Nanobody mutations against a Vibrio HPt domain-containing protein

The starting design was a nanobody of 113 residues, modelled lying across a mostly helical face of its target, an HPt domain-containing protein from Vibrio. Nothing here rests on binding measurements, and every structure and effect is a prediction. Residues are numbered sequentially along each chain, without an antibody numbering scheme.

Target sequence: MIDLTHFWNAADHDPVLAQQLAEMYIDTVQQTAAQVDDALNNDDRHMICELVHRLKGSTAILGFSQQQSTLDELYQYSKSATMIELTSMPHDIQTLLSPILDRLRREFTE

Starting nanobody: DVQLVESGGGLVQPGGSLRLSCAASESISSINIMAWYRQGPGEQRELVAVIDPDDPPSYADSVKGRFTISRDNAKNMVYLLMSNLRPEDTAVYYCNRFYGRPWGQGTQVTVSS

A model of the two together, with the target as the first chain:
Amino acid sequence: MIDLTHFWNAADHDPVLAQQLAEMYIDTVQQTAAQVDDALNNDDRHMICELVHRLKGSTAILGFSQQQSTLDELYQYSKSATMIELTSMPHDIQTLLSPILDRLRREFTE
Amino acid sequence: DVQLVESGGGLVQPGGSLRLSCAASESISSINIMAWYRQGPGEQRELVAVIDPDDPPSYADSVKGRFTISRDNAKNMVYLLMSNLRPEDTAVYYCNRFYGRPWGQGTQVTVSS
């Protein structure tokens, strides 16, 4: 089960802020996957790398440190893989982060 | 490079179960993140499950609740237990370290009545 201790610290133990951060993060992940898909259609590796890098930062700010290592591996992959290999990345981003997303939805938006 | 050999695939009816195995040629204890992928006919390879020793496993939405990834470092094995199988699970299944290379031959799973 995803530990929310650091997330609550990031939310300053404020339930209203926690809900807002959870909703913003869920939206950020969905938008990032869509933006990676757009960057793939434009053959834009630099944008893909930037989007993954920003997602790492957003996830770290909210205290999900273990997903940081898998996101770092994804970031390294975005720099070295072929554009054909990267076509699965929008799916892979959502799969990788699904434990966080499911936990936040269950806790704050249901 | 660690070589990974997938096995345990086969033909199974809808609702059935299979356990896939992935044997490593060397110790996998130093490899933190292992994964199963699959590639259906005419589709790109997609991530199905990820196992990190320190976190709960991650699963694609399409298999959540039906598949279980596990690893046994002492035996150099990674497993995928698949239950309540559906025709759309038909694919070649591959094991690898997270975004690793090279890919093995995979193991074919066919779900058909």
């Amino acid at each position: 089960m995803i530990d929310l201790t650091h997330f609550w610290n990031a939310a300053d133990h404020d339930p209203v802020l926690a809900q807002q951060l959870a909703e913003m993060y869920i939206d950020t992940v969905q938008q990032t996957a869509a933006q990676v898909d757009d960057a793939l259609n434009n053959d834009d590796r630099h944008m893909i790398c930037e989007l993954v890098h920003r997602l790492k930062g957003s996830t770290a700010i909210l205290g999900f440190s273990q997903q940081q290592s898998t996101l770092d591996e994804l970031y390294q992959y975005s720099k070295s893989a072929t554009m054909i290999e990267l076509t699965s990345m929008p799916h892979d981003i959502q799969t990788l982060l699904s434990p966080i997303l499911d936990r936040l939805r269950r806790e704050f938006t249901e | 490079d660690v070589q990974l050999v997938e096995s345990g695939g086969g033909l199974v009816q809808p609702g059935g179960s299979l356990r896939l195995s992935c044997a490593a040629s060397e110790s996998i204890s130093s490899i933190n993140i292992m994964a199963w992928y699959r590639q259906g006919p005419g589709e790109q390879r997609e991530l199905v499950a990820v196992i990190d020793p320190d976190d709960p496993p991650s699963y694609a939405d399409s298999v959540k609740g039906r598949f279980t990834i596990s690893r046994d470092n002492a035996k150099n094995m990674v497993y995928l237990l698949m239950s309540n199988l559906r025709p759309e699970d038909t694919a070649v299944y591959y094991c690898n370290r997270f975004y690793g290379r090279p890919w093995g031959q995979g193991t074919q799973v066919t779900v058909s009545s």

The nanobody used its framework as well as its loops. In CDR3, Phe98 lay against target Thr70, Glu73 and Leu96, while Tyr99 packed on target Leu74 and Tyr77 and hydrogen-bonded to Asp92. CDR2 reached target Met1, Gln66 and the stretch from Leu96 to Pro99, and CDR1 touched Thr70. Framework residues Gln44, Glu46 and Leu47 met the target between Thr87 and Thr95. Each trial mutated the working design, meaning the best one so far, and was compared with it.

Trial 1. With D55N, the complex seemed just as tightly bound in the prediction. Asp55 in CDR2 had rested against target Gln66. Asparagine, similar in shape but neutral and able to donate hydrogen bonds, kept that contact and bonded to the Gln66 backbone and to Gln67. Binder Asp52 also gained a hydrogen bond to target Thr70. These additions brought no clear benefit, and Asp55 stayed.

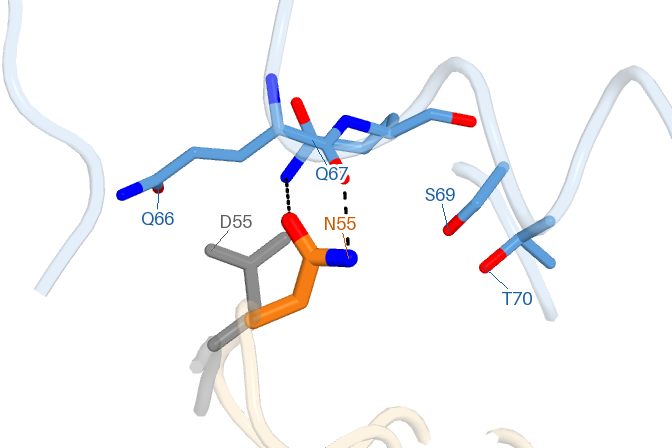
D55N beside target Gln66, Gln67, Ser69 and Thr70, with the old side chain gray, the new one orange and target residues blue. Dashes in these pictures mark polar contacts in a single prediction; the text follows the consensus of the predictions, so the two can differ.

Trial 2. P57A was predicted to bind more weakly than the working design. Pro57 in CDR2 had only grazed target Pro99, yet the alanine variant could not be placed reliably. So small a contact does not explain the loss; the rigid proline may have helped hold the loop in shape.

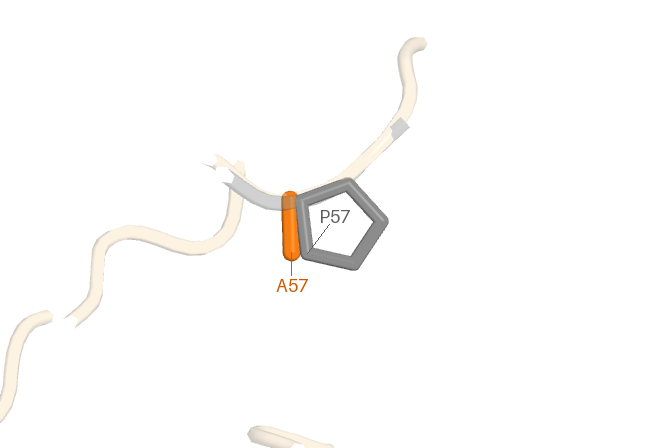
P57A, with no target residue near enough to be drawn.

Trial 3. The Y99M variant's predicted affinity decreased. Methionine is hydrophobic, but lacks the flat ring that CDR3 Tyr99 laid against target Leu74 and Tyr77, and the hydroxyl suited to bonding with Asp92. No dependable binding arrangement emerged.

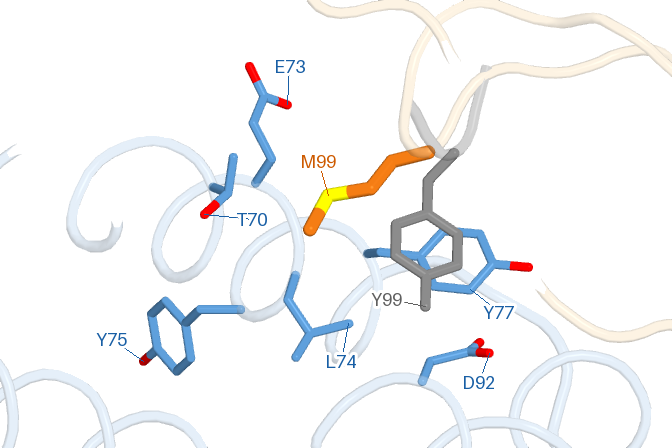
Y99M laid onto the earlier design's pose, near target Glu73, Leu74, Tyr77 and Asp92.

Trial 4. Under Y99Q, interaction with the target was expected to be disfavoured, and the modelled position was again uncertain. Glutamine can donate a hydrogen bond, but probably offered too little nonpolar surface to target Leu74 and Tyr77.

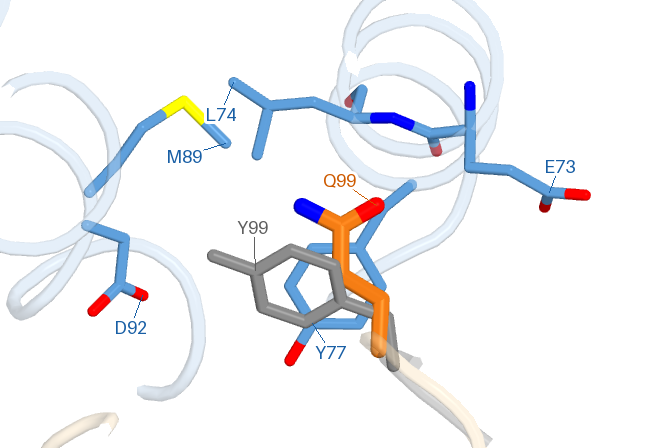
Y99Q laid onto the earlier design's pose, near target Leu74, Tyr77, Met89 and Asp92.

Trial 5. With Y99D, the modelled complex seemed more loosely bound and had no well-defined geometry. Besides removing the ring, aspartate would bring a negative charge near target Glu73 and Asp92, a likely source of repulsion.

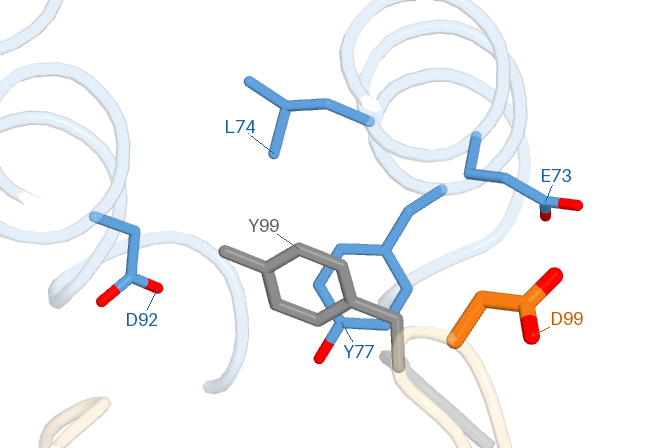
Y99D laid onto the earlier design's pose, near target Glu73, Leu74, Tyr77 and Asp92.

Trial 6. I33F came out weaker than the working design in predicted binding. Ile33 in CDR1 had packed against target Thr70, and a phenylalanine ring may have been too bulky there, though the variant's placement was too doubtful to tell.

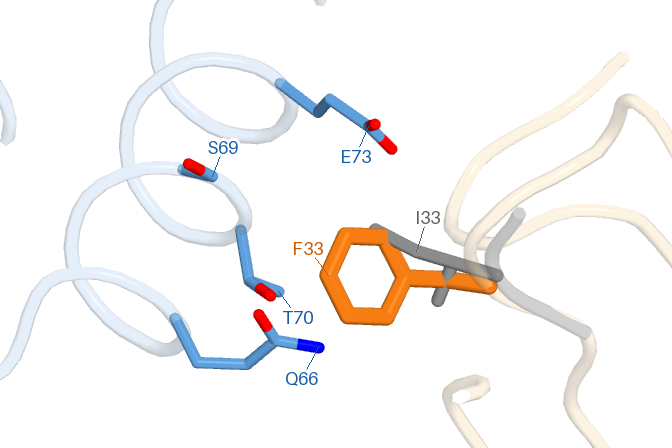
I33F near target Gln66, Ser69, Thr70 and Glu73.

Trial 7. The G100K variant's computed affinity increased. Gly100 in CDR3 had made no lasting contact, whereas lysine reached target Glu73 and formed a salt bridge. Elsewhere, binder Leu47 gained a backbone hydrogen bond to target Asp92 and binder Asp55 packed on Gln67, while binder Gln44 lost its bond to Thr87. The charge pairing, these shifts, or the loss of a flexible glycine could each have contributed. G100K entered the working design.

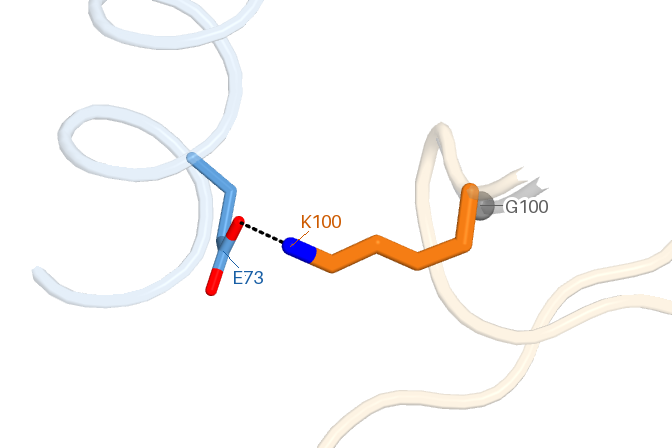
G100K beside target Glu73.

Trial 8. Under F98Y, the predicted interaction was strongly disfavoured, with no trustworthy placement. Phe98 in CDR3 had sat against target Thr70, Glu73 and Leu96. Tyrosine adds only a hydroxyl, so the size of the loss suggested a spot with little room for a longer, polar tip.

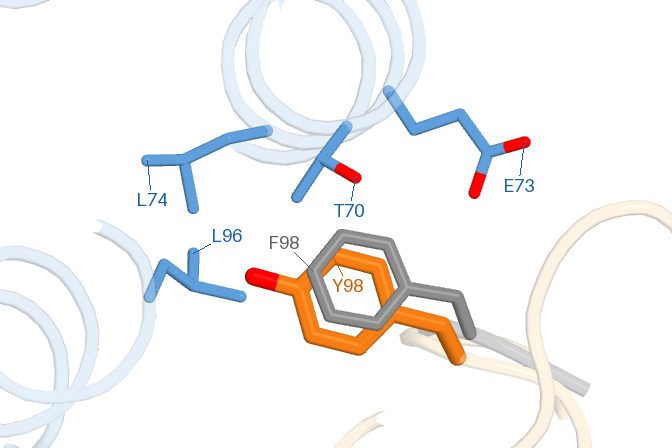
F98Y among target Thr70, Glu73, Leu74 and Leu96.

Trial 9. With Y59R, the complex was modelled as more loosely bound, and its arrangement was unclear. Tyr59 in CDR2 had bonded to target Ser98 through its backbone, which arginine could also do. That contact therefore does not explain the result, although the ring may have supported the local fold.

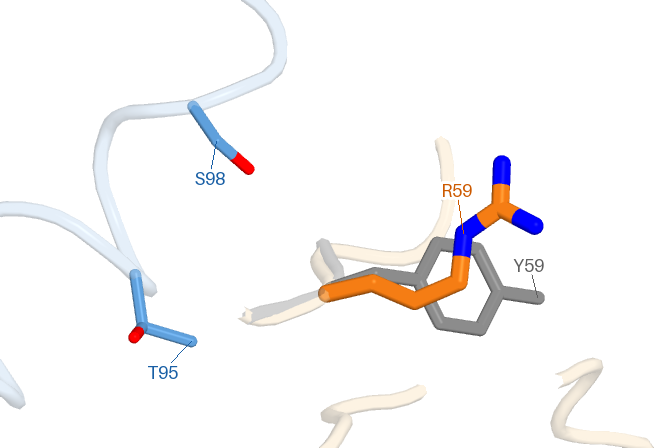
Y59R near target Thr95 and Ser98.

Trial 10. D55E was computed to bind more weakly than the working design. Binder Asp55 by then packed on target Gln66 and Gln67 and bonded to the Gln67 backbone. Glutamate kept only the Gln66 contact, perhaps because its extra carbon carried the carboxylate out of position. Binder Pro56 gained contact with target Met1, but binder Ile33 lost touch with Ser69.

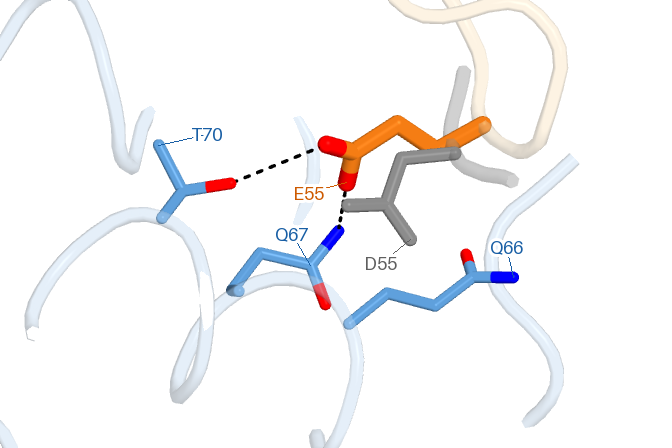
D55E beside target Gln66, Gln67 and Thr70.

Trial 11. The D55N variant, now made alongside Lys100, decreased in predicted affinity. Asparagine packed on target Gln66 and hydrogen-bonded to Gln67, but gave up the aspartate's packing on Gln67 and its bond to that residue's backbone. Binder Ile33 again lost target Ser69. A mutation that had been neutral in trial 1 was now costly, possibly because Asp55 had more contact to lose.

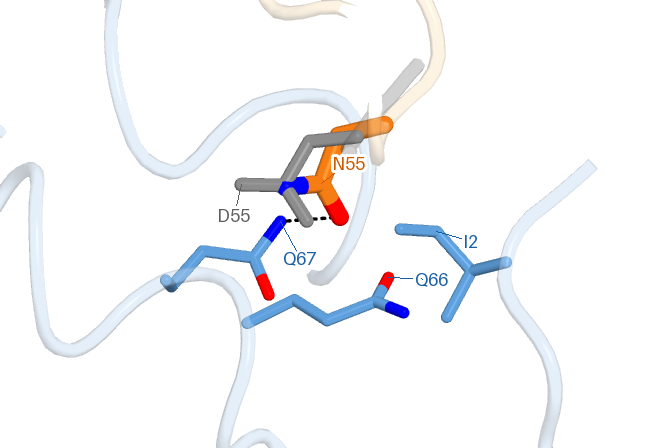
D55N beside target Ile2, Gln66 and Gln67.

Trial 12. Under F98L, interaction with the target was predicted to be strongly favoured. Leucine kept the packing on target Thr70 and Glu73 but no longer reached Leu96. Binder Tyr99 now also packed on Glu73, and binder Gln44 regained its hydrogen bond to Thr87, while binder Leu47 lost its backbone bond to Asp92. Together with F98Y, this suggested a tight site where a smaller hydrophobic side chain let CDR3 settle better. F98L was carried forward.

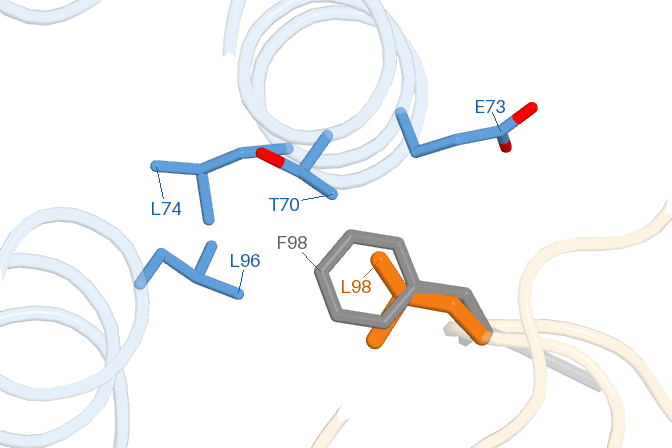
F98L among target Thr70, Glu73, Leu74 and Leu96.

Trial 13. With Y99P, the computed complex seemed far more loosely bound and found no convincing orientation. Binder Tyr99 had been touching target Glu73, Leu74, Tyr77 and Asp92. Proline has neither that reach nor a hydroxyl, and may also have distorted CDR3.

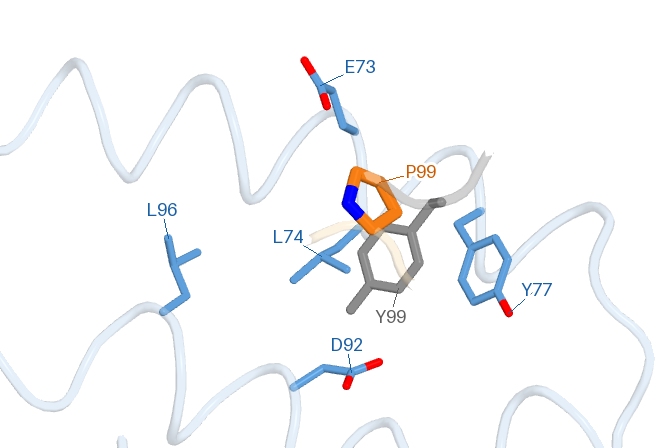
Y99P near target Glu73, Leu74, Tyr77 and Asp92.

Trial 14. V50F was much weaker than the working design in predicted binding. Valine and phenylalanine both packed on target Leu96 from CDR2, but the surrounding contacts moved. Binder Gln44 traded its bond to Thr87 for packing on Ile84, and binder Arg45 and Leu47 gained backbone bonds to Ser88 and Asp92. Binder Ile33 and Pro56 lost target Ser69 and Ile2, respectively. The larger ring may have wedged the loops away, though the contacts alone hardly explain so large a drop.

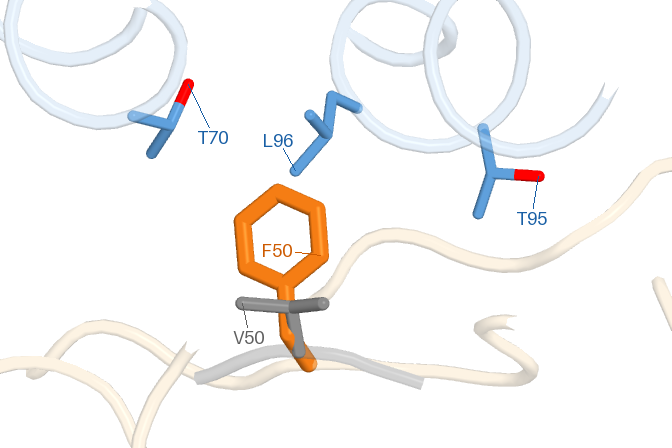
V50F near target Thr70, Thr95 and Leu96.

Trial 15. The Y99R variant's predicted affinity decreased sharply, and its position on the target was unresolved. A positive charge might seem suited to target Glu73 and Asp92, but arginine was probably a poor substitute for the ring against Leu74 and Tyr77.

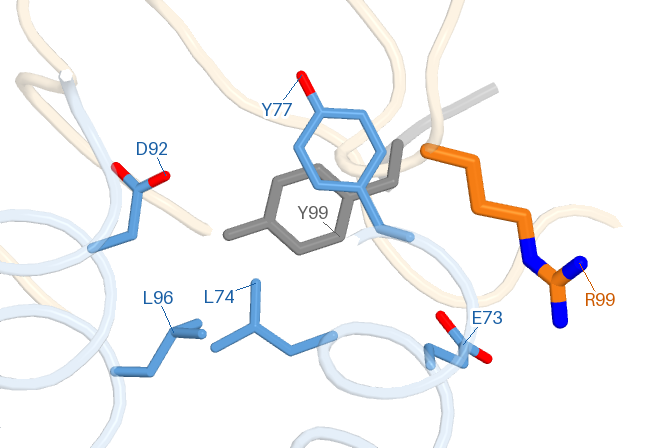
Y99R near target Glu73, Leu74, Tyr77 and Asp92.

Trial 16. Under K100N, the modelled interaction was essentially unaffected. Asparagine lost the salt bridge to target Glu73 and made no persistent contact of its own. The bridge thus appeared dispensable at this stage, and the earlier gain may have owed something to simply replacing glycine. Lys100 was retained.

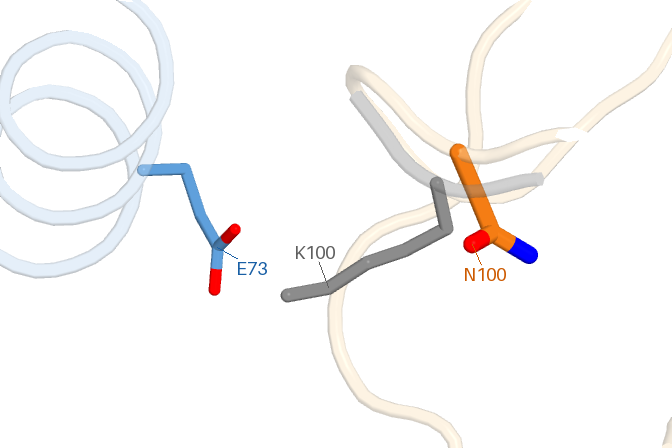
K100N beside target Glu73.

Trial 17. With D52F, the complex seemed more tightly bound in the prediction. Asp52 in CDR2 had merely brushed target Ser69 and Thr70, whereas phenylalanine packed against Gln66, Gln67 and Thr70. The ring probably helped by covering uncharged surface that the short carboxylate had left unused. The framework contacts shifted as they had with V50F, so that shift was no guide to the outcome. Binder Ile33 and Val50 lost their packing on target Ser69 and Leu96, respectively. D52F joined the working design.

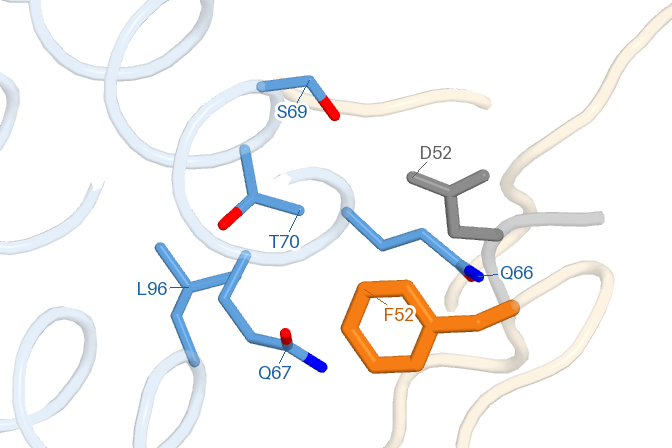
D52F among target Gln66, Gln67, Ser69, Thr70 and Leu96.

Trial 18. Y99L was predicted to bind far more weakly than the working design. Leucine still packed on target Glu73, Leu74 and Tyr77, but could not hydrogen-bond to Asp92. Binder Phe52 lost target Thr70, and binder Leu98 slid from Thr70 and Glu73 to Leu96, while binder Gln44 gained packing on Thr87. Tyrosine therefore seemed to anchor its neighbours too, though the roles of its ring and hydroxyl were not separated.

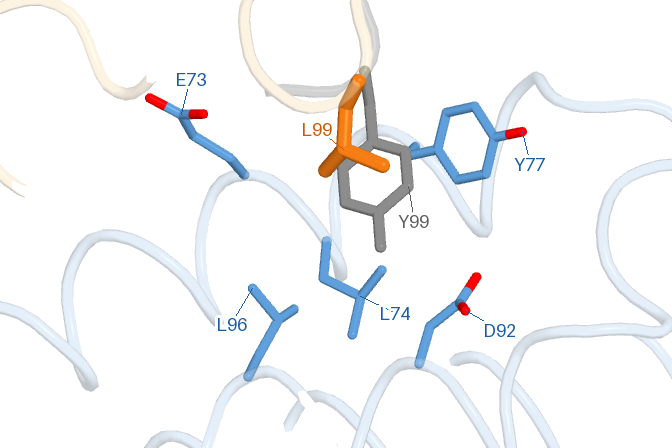
Y99L among target Glu73, Leu74, Tyr77, Asp92 and Leu96.

Trial 19. The I33V variant's predicted affinity was maintained. Binder Ile33 now lay only lightly against target Gln66, Ser69 and Thr70. The smaller valine packed on Thr70, and binder Asp55 gained a backbone hydrogen bond to Gln66. With no clear advantage to the mutation, Ile33 stayed.

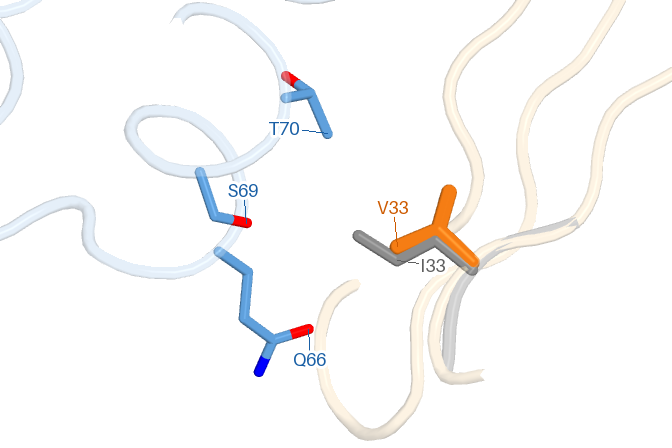
I33V near target Gln66, Ser69 and Thr70.

The best design overall carried D52F+F98L+G100K. It was predicted to bind far better than the starting nanobody, and its interface was modelled with confidence.

Final nanobody: DVQLVESGGGLVQPGGSLRLSCAASESISSINIMAWYRQGPGEQRELVAVIFPDDPPSYADSVKGRFTISRDNAKNMVYLLMSNLRPEDTAVYYCNRLYKRPWGQGTQVTVSS

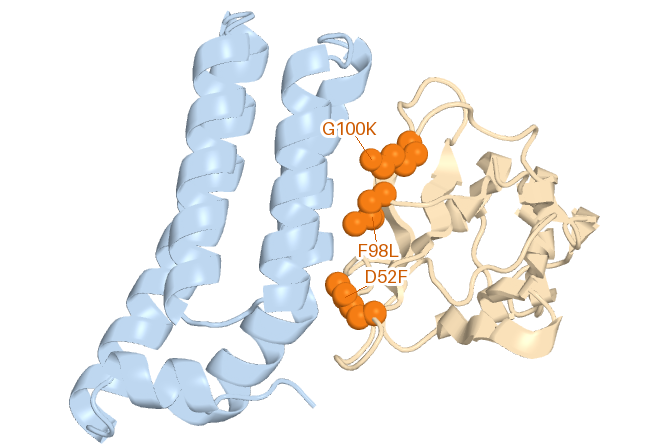
The whole final complex, with the target pale blue, the binder pale orange and the side chains that differ from the start as orange spheres.

The predictions favoured a binder anchored by tyrosine at position 99, packed on target Glu73, Leu74 and Tyr77 and bonded to Asp92; every replacement tried fared worse. Beside it, they favoured a compact leucine at 98 against target Thr70 and Glu73, and an aromatic ring at 52 over Gln66, Gln67 and Thr70. Lysine at 100 was preferred to glycine, though asparagine did about as well. Aspartate at 55, Pro57 and Tyr59 were best left alone.

The rest of the modelled interface went untested, including the binder's framework contacts from Gln44 to Leu47, its Ser58 bond to the target's Leu96 backbone, and the salt bridges from binder Lys64 and Arg101 to target Asp102 and Glu85. The predictions argued against bulky rings at 33, 50 and 98, where branched aliphatic side chains did better, and against assuming that an added hydrogen bond or salt bridge would strengthen binding.